The surface this nanobody covers on ribosome-binding factor A, from the Terrabacteria group, spans a helix near the start of the chain, the neighboring β-strands and loops, and a helix near the far end. The structures and every change in binding described here come from computation, and none has been confirmed by measurement.

Target sequence: MRWWRLKMPKSRNLSRNESLMLRHLSEIISYKVGDPSLGLATVSAVELTRDYSYAKVYISFLGDGDVEAKMEILNNASGFIRHELSQKMNIRKTPELRFIYDDTFERVAKLDELLKRTKK

Starting nanobody: QVQLQESGGGLVQAGGSLRLSCAASGSVGEILAEGWYRQAPGKLRELVAAINIVGGTAYADSVKGRFTISRDNAKNTVYLQMNSLKAEDTAVYYCNAAVPGGSAFEVYWGQGTQVTVSS

The predicted pose of the binder on its target:
């Protein structure tokens, strides 16, 4: 079995709505959450349940700052974000949002530091 | 899979300007964020500017007001306009692009372009 086939399984409607949610959540978080200490947040993925009850929203931050504090800002704003999302989506049920930290940029920086240590 | 090519680096006098370009090819429709990073000799790579798919931007404090990131979606190209350049801006500048990778981004880097600011 080729690995690309393992990446095809979702229905077109579910995948389309995940993509639309990613864009709308990016807009809401970038422009409507009014906390400047949040900085630039970027949504890396949305995983929506088939019944639309829940969405996992993977978040990375571009720039410095305390990740735990930034995640707290998002969690405290989750009701506002969900409300804004419901205004943008043409779906009967707006999911509960679960924000999950994506540490990709932190890990990339840490790897570069480790590689410098091993170049003696 | 995304390929990135930087251009526009070079030697410039302090106070001058340069515009860096980062042309993307491949699966460009999957790009969710792009950024410019720089690395000076003896220093760690640092973020300079970033832009997400909805036009949100962030800048390092050291470049705010002098540098501007922008994107031309028709050309799949991200720019860094660098004005009022200073000697401390001397570095290799890298662009990157972040694409979906399951629960996290996958990050692709360009090869870098040298910017040298003479005082």

Numbering runs sequentially along each chain, without an antibody scheme. Initially, the binder's CDR2 lies against target S26, E27, S30, Y31 and L40, while CDR3 reaches target T42, S44 and F105. Both chains have an F105. Every substitution is in the binder, and each candidate is compared with the template, the best design so far.

## Candidate 1: L32F

L32 in CDR1 rests against target L22 and S44. Swapping it for phenylalanine is expected to hurt. F32 keeps S44 and makes a backbone hydrogen bond to target T42, but leaves L22, and binder F105 loses its backbone bonds to target D102 and T104. The larger ring may displace CDR3.

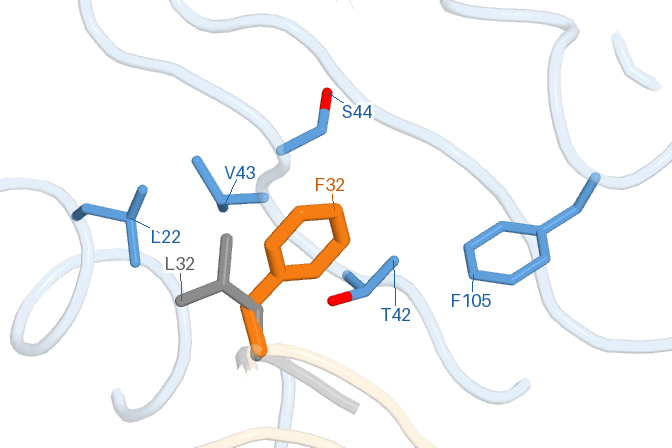
L32F near target L22, T42 and S44, with the old side chain gray, the new one orange and target residues blue. Only one of the repeated predictions is pictured each time, with dashes for its possible hydrogen bonds; the description keeps to bonds found in a majority of the models.

## Candidate 2: V54A

V54 in CDR2 touches target S26, E27 and Y31, and its backbone bonds to Y31. The calculation favors alanine, which enters the template. The binder shifts: A54 sits against target S30 and Y31, while binder I53 gains E27 and S30. A smaller side chain probably lets the loop settle differently, outweighing lost contacts at binder L32 and N52.

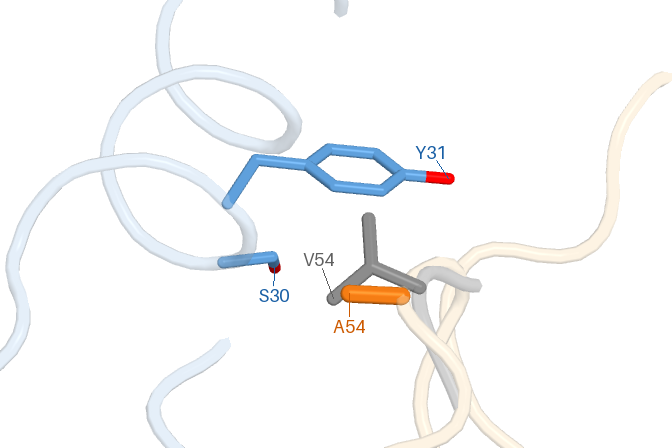
V54A beside target S30 and Y31, with the old binder overlaid on the new pose.

## Candidate 3: A54S and F105W

A54 contacts target S30 and Y31. Binder F105 covers target T42, V43, S44 and F105, and pairs its backbone with S44. Together, the substitutions are predicted to diminish binding sharply, and no reliable pose emerges. Tryptophan may be too bulky or serine too polar, but their effects cannot be separated.

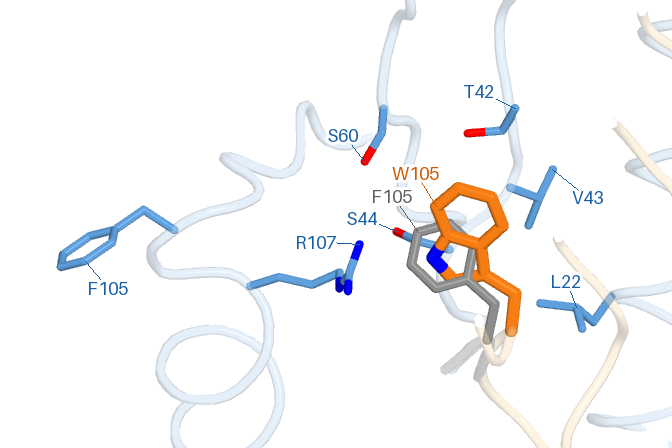
F105W with target T42, V43, S44 and F105.

## Candidate 4: V107Q

V107 in CDR3 leans on target F105. Glutamine here is strongly disfavored by the calculation. Q107 still reaches the ring, but a polar amide is probably a poorer partner for it than valine. Elsewhere, binder L44 loses target E113, and binder D61 approaches the like-charged target D64.

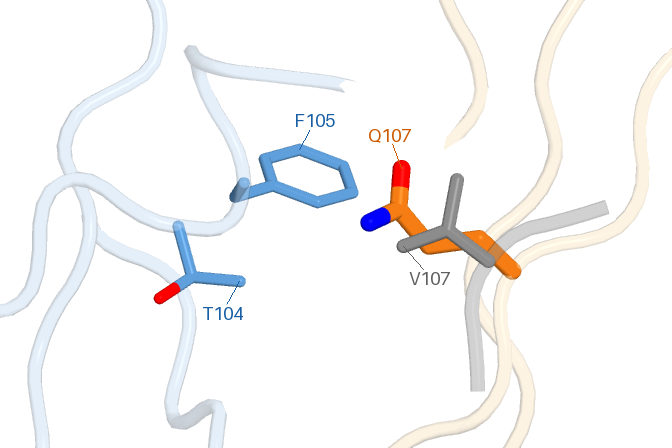
V107Q beside target T104 and F105.

## Candidate 5: E30L and G56R

Binder E30 lies near another negative charge, target E27, while G56 only grazes target L40. This pair is predicted to boost binding, and both substitutions join the template. L30 meets target R23, and R56 hydrogen-bonds to the backbone of target S30 and V33. Relief of charge repulsion and the new bonds are both plausible causes, and neither is tested alone.

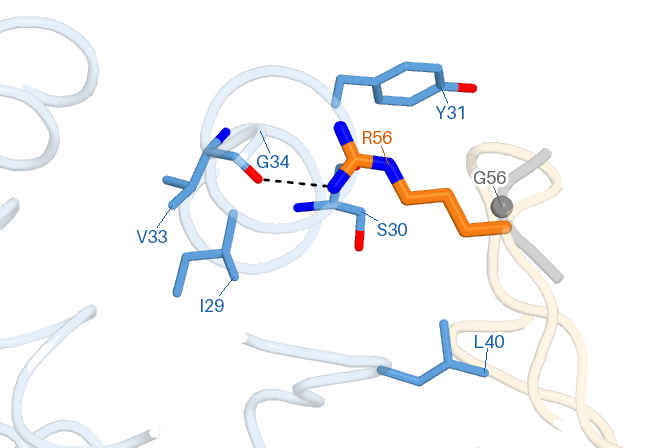
G56R near target S30, V33 and L40.

## Candidate 6: A104R

A104 in CDR3 touches target A45. Arginine is expected to hurt badly. R104 keeps A45, reaches target Y58 and forms a salt bridge with target D102, but the pose shifts, separating binder L30 from target R23 and binder I53 from target E27. Accommodating the charged group seems to cost more than the bridge returns.

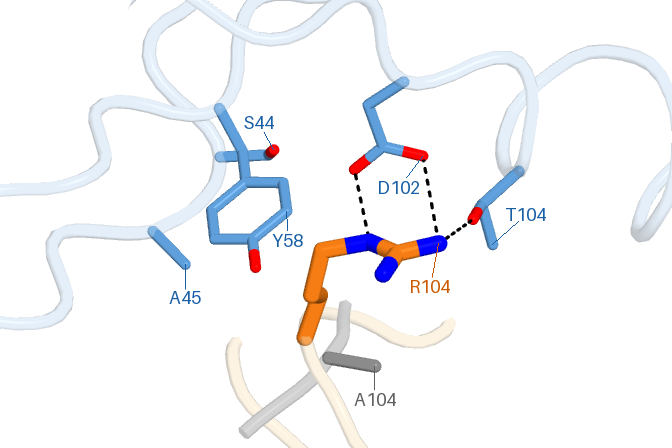
A104R with target A45, Y58 and D102, with the old binder overlaid on the new pose.

## Candidate 7: A104M

The same alanine, next to target A45, now becomes methionine. Predicted binding is essentially unchanged, so the template keeps A104. M104 still touches only A45, while binder L47 loses target L62. Since a long neutral side chain fits, length alone is unlikely to explain the arginine result.

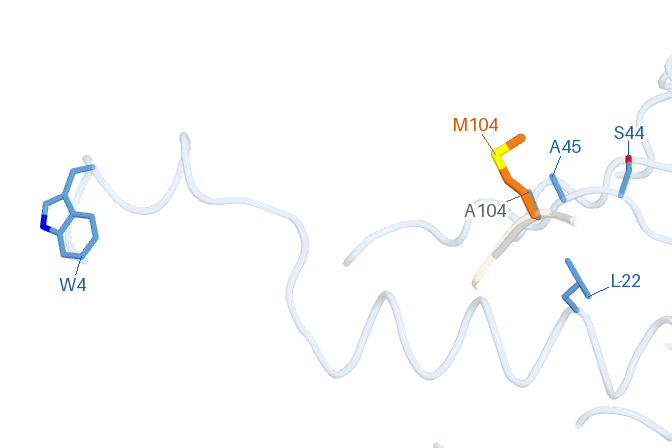
A104M near target S44 and A45.

## Candidate 8: A54G and G102P

A54 lies against target S30 and Y31, and the backbone of G102 bonds to target S19. The calculation disfavors the combination. P102 retains a backbone bond to S19, but G54 hardly reaches its partners, and new hydrogen bonds from binder N52 and R56 do not make up the difference. Losing the alanine methyl may matter, as may proline's rigidity.

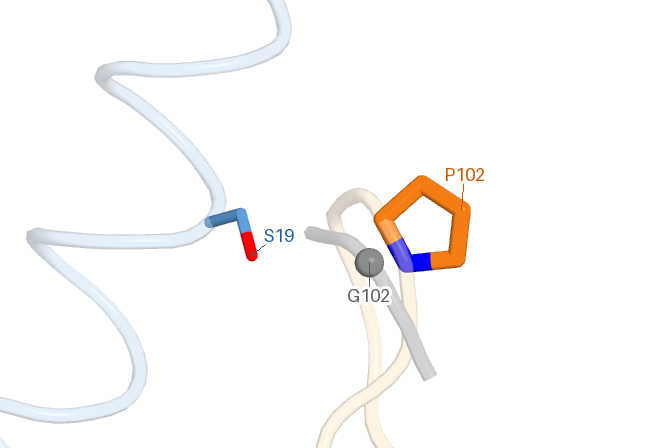
G102P beside target S19.

## Candidate 9: P100L and S103T

P100 contacts target L22 and R23. S103 touches target E18 and makes backbone bonds to target S19 and V46. Changing both is predicted to diminish binding greatly, leaving no dependable pose. Removing proline's constraint or adding a branch at 103 could each upset the shape of CDR3.

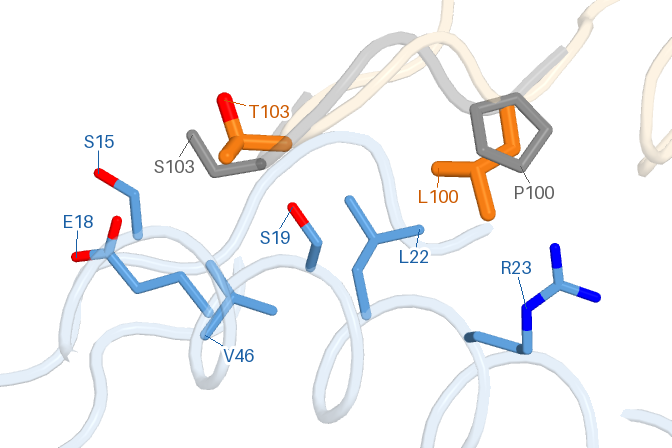
P100L and S103T among target E18, S19, L22, R23 and V46.

## Candidate 10: I51R and A98V

I51 just brushes target L40, and A98 touches target F105. These substitutions are expected neither to help nor to hurt, and are not kept. R51 remains peripheral and V98 finds no additional partner, while a few contacts slip elsewhere, including binder L32 with target T42.

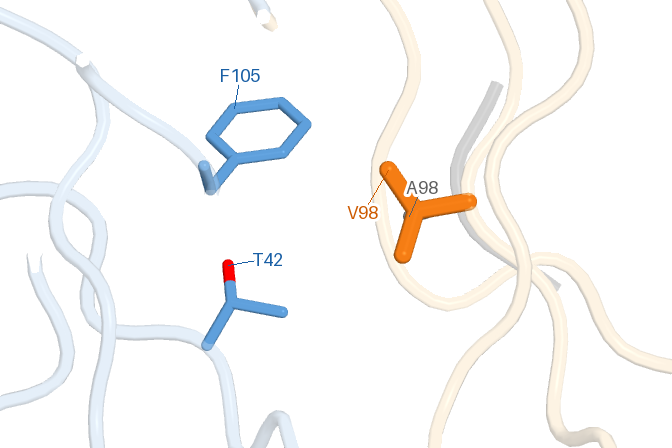
A98V near target T42 and F105.

## Candidate 11: N52V

N52 in CDR2 rests on target L40. The calculation strongly disfavors valine, although a hydrophobic residue might seem a natural match for leucine. V52 keeps L40, but neighboring I53 loses its packing against target S30 and Y31. Asparagine may hold the loop in a shape that branched valine cannot support.

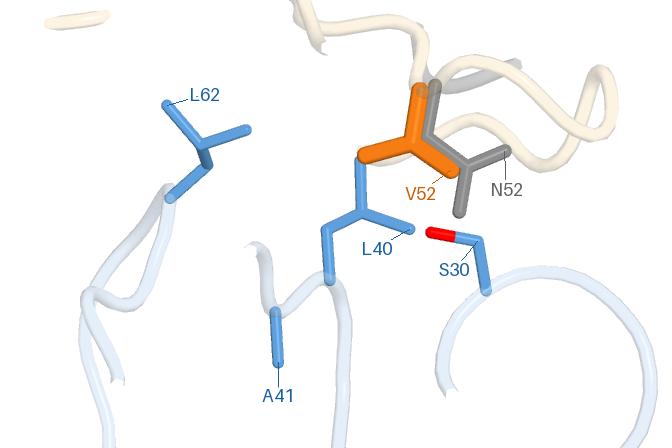
N52V with target S30, L40, A41 and L62.

## Candidate 12: S103L

S103 sits against target E18, with backbone bonds to target S19 and V46. Leucine is expected to hurt severely. L103 loses all of these interactions and only skims target A45. The likely problem is size, with the larger side chain keeping the backbone from approaching the target.

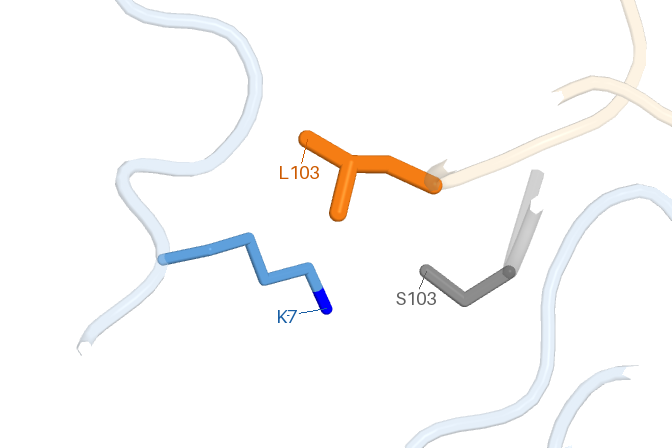
S103L with target K7, with the old binder overlaid on the new pose.

## Candidate 13: I53V and G102F

I53 spans target E27, S30 and Y31, with a backbone bond to Y31, while G102 bonds to target S19. The pair is predicted to diminish binding. F102 preserves backbone bonding to S19, but V53 holds only Y31. Reduced coverage of the helix is a plausible cause, though the phenylalanine may contribute.

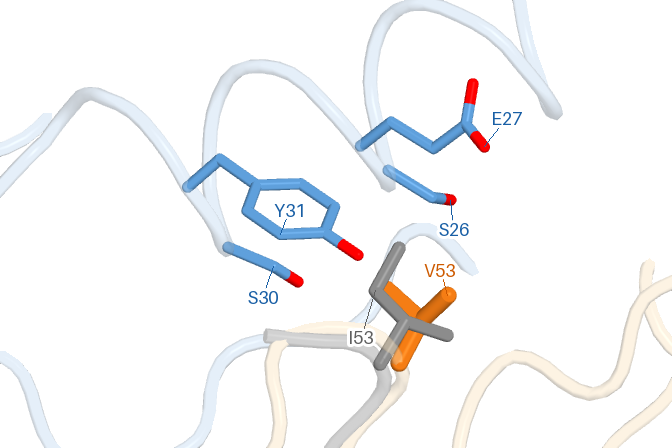
I53V beside target E27, S30 and Y31.

## Candidate 14: A98I

A98, at the base of CDR3, contacts only target F105. Isoleucine is expected to help and is carried into the template. I98 reaches target T42 and L62 as well as F105, apparently filling a largely hydrophobic space that the shorter valine did not span. That seems to outweigh lost contacts such as binder P100 with target L22.

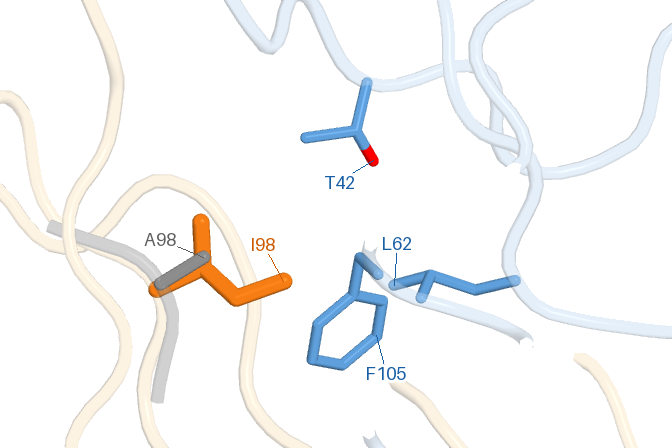
A98I among target T42, L62 and F105.

## Candidate 15: G102T

G102 bonds through its backbone to target S19. The calculation has no real preference between it and threonine, so glycine stays. T102 makes only glancing contact with target S15 and S19, while binder S103 gains a hydrogen bond to target E18. The loss and gain may roughly cancel.

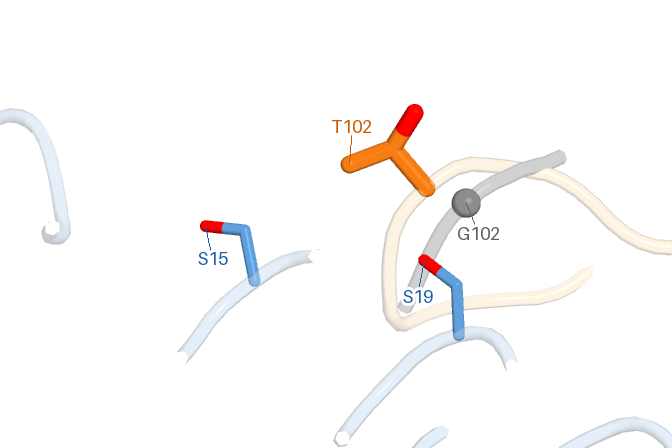
G102T near target S15 and S19.

## Candidate 16: A54P and T57D

A54 meets target S30 and Y31, whereas T57 scarcely contacts target L40. The combination is heavily disfavored by the calculation, which finds no trustworthy pose. Proline could distort CDR2, and aspartate brings a charge near a hydrophobic residue, so either might be responsible.

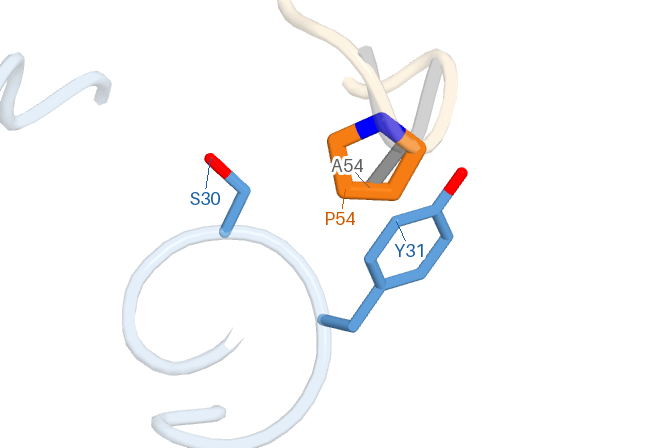
A54P with target S30 and Y31, with the variant overlaid on the earlier design's pose.

## Candidate 17: I53L and F105I

I53 covers target E27, S30 and Y31, while binder F105 covers target T42, V43, S44 and F105. Predicted binding stays about level, and the template stands. L53 gives up S30, and I105 touches only target L22 and S44. Their backbone bonds to Y31 and S44 survive, which may explain why these hydrophobic replacements are tolerated.

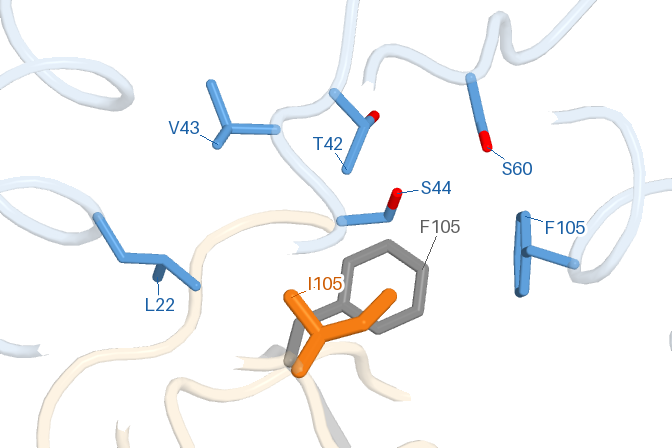
F105I with target L22, T42, S44 and F105.

## Candidate 18: S103L

This substitution returns on the template carrying I98, where S103 still touches target E18 and bonds to S19 and V46. Leucine is again predicted to diminish binding sharply, and this time no credible pose is found. The repeat supports the idea that this site has little room.

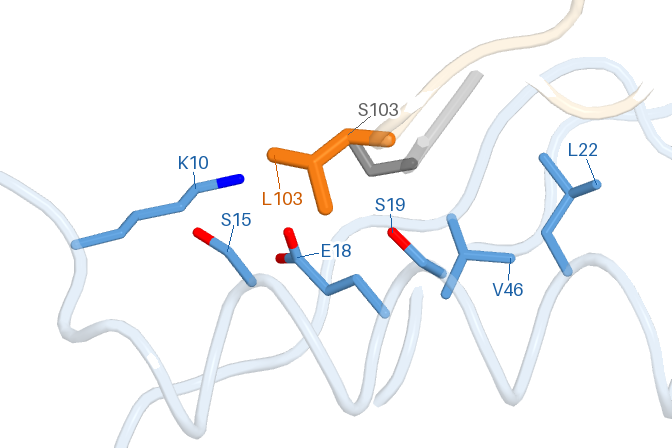
S103L near target E18, S19 and V46, with the variant overlaid on the earlier design's pose.

## The resulting design

The best design is candidate 14, which carries E30L, V54A, G56R and A98I. It is predicted to bind far better than the starting nanobody, and its interface is modelled with confidence.

Final sequence: QVQLQESGGGLVQAGGSLRLSCAASGSVGLILAEGWYRQAPGKLRELVAAINIAGRTAYADSVKGRFTISRDNAKNTVYLQMNSLKAEDTAVYYCNAIVPGGSAFEVYWGQGTQVTVSS

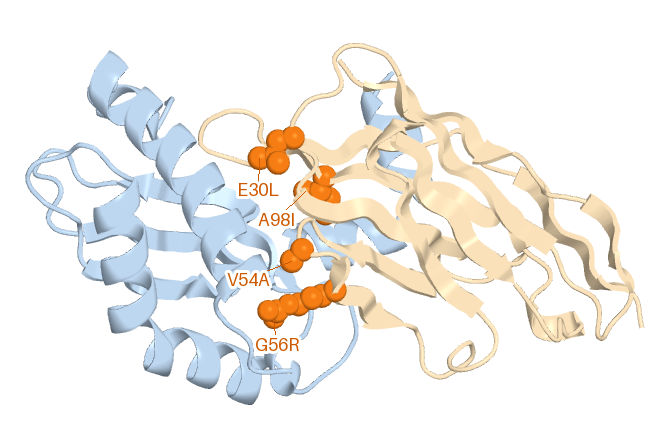
The final complex, with the target pale blue, the binder pale orange and side chains that differ from the start as orange spheres.

## What this target wants

The predictions favor a CDR3 that lies close enough for backbone hydrogen bonds, from binder S103 to target S19 and V46 and from binder F105 to target S44. Position 103 does best with its small serine, while 104 accepts alanine or methionine. Around target F105, hydrophobic side chains are preferred: isoleucine at binder 98, which also reaches target T42 and L62, valine at 107 and phenylalanine at 105, where isoleucine is tolerated alongside I53L. Framework residues extend the interface, with binder L47 and A50 at target L62, and Y37, L44, R45 and W109 around target A109 and K110.

Along target E27, S30 and Y31, the calculations favor an isoleucine-sized residue at binder 53 and alanine at 54, with N52 beside them on target L40. Leucine at 30 and arginine at 56 are supported only as a pair, and neither is among the final model's main contacts.

The substitutions to avoid, by these predictions, are phenylalanine at 32, valine at 52, leucine at 103, arginine at 104 and glutamine at 107. Proline at 54 and tryptophan at 105 are suspect, but appear only in pairs. On this surface, a new hydrogen bond or salt bridge is not expected to pay if the loops lose their fit elsewhere.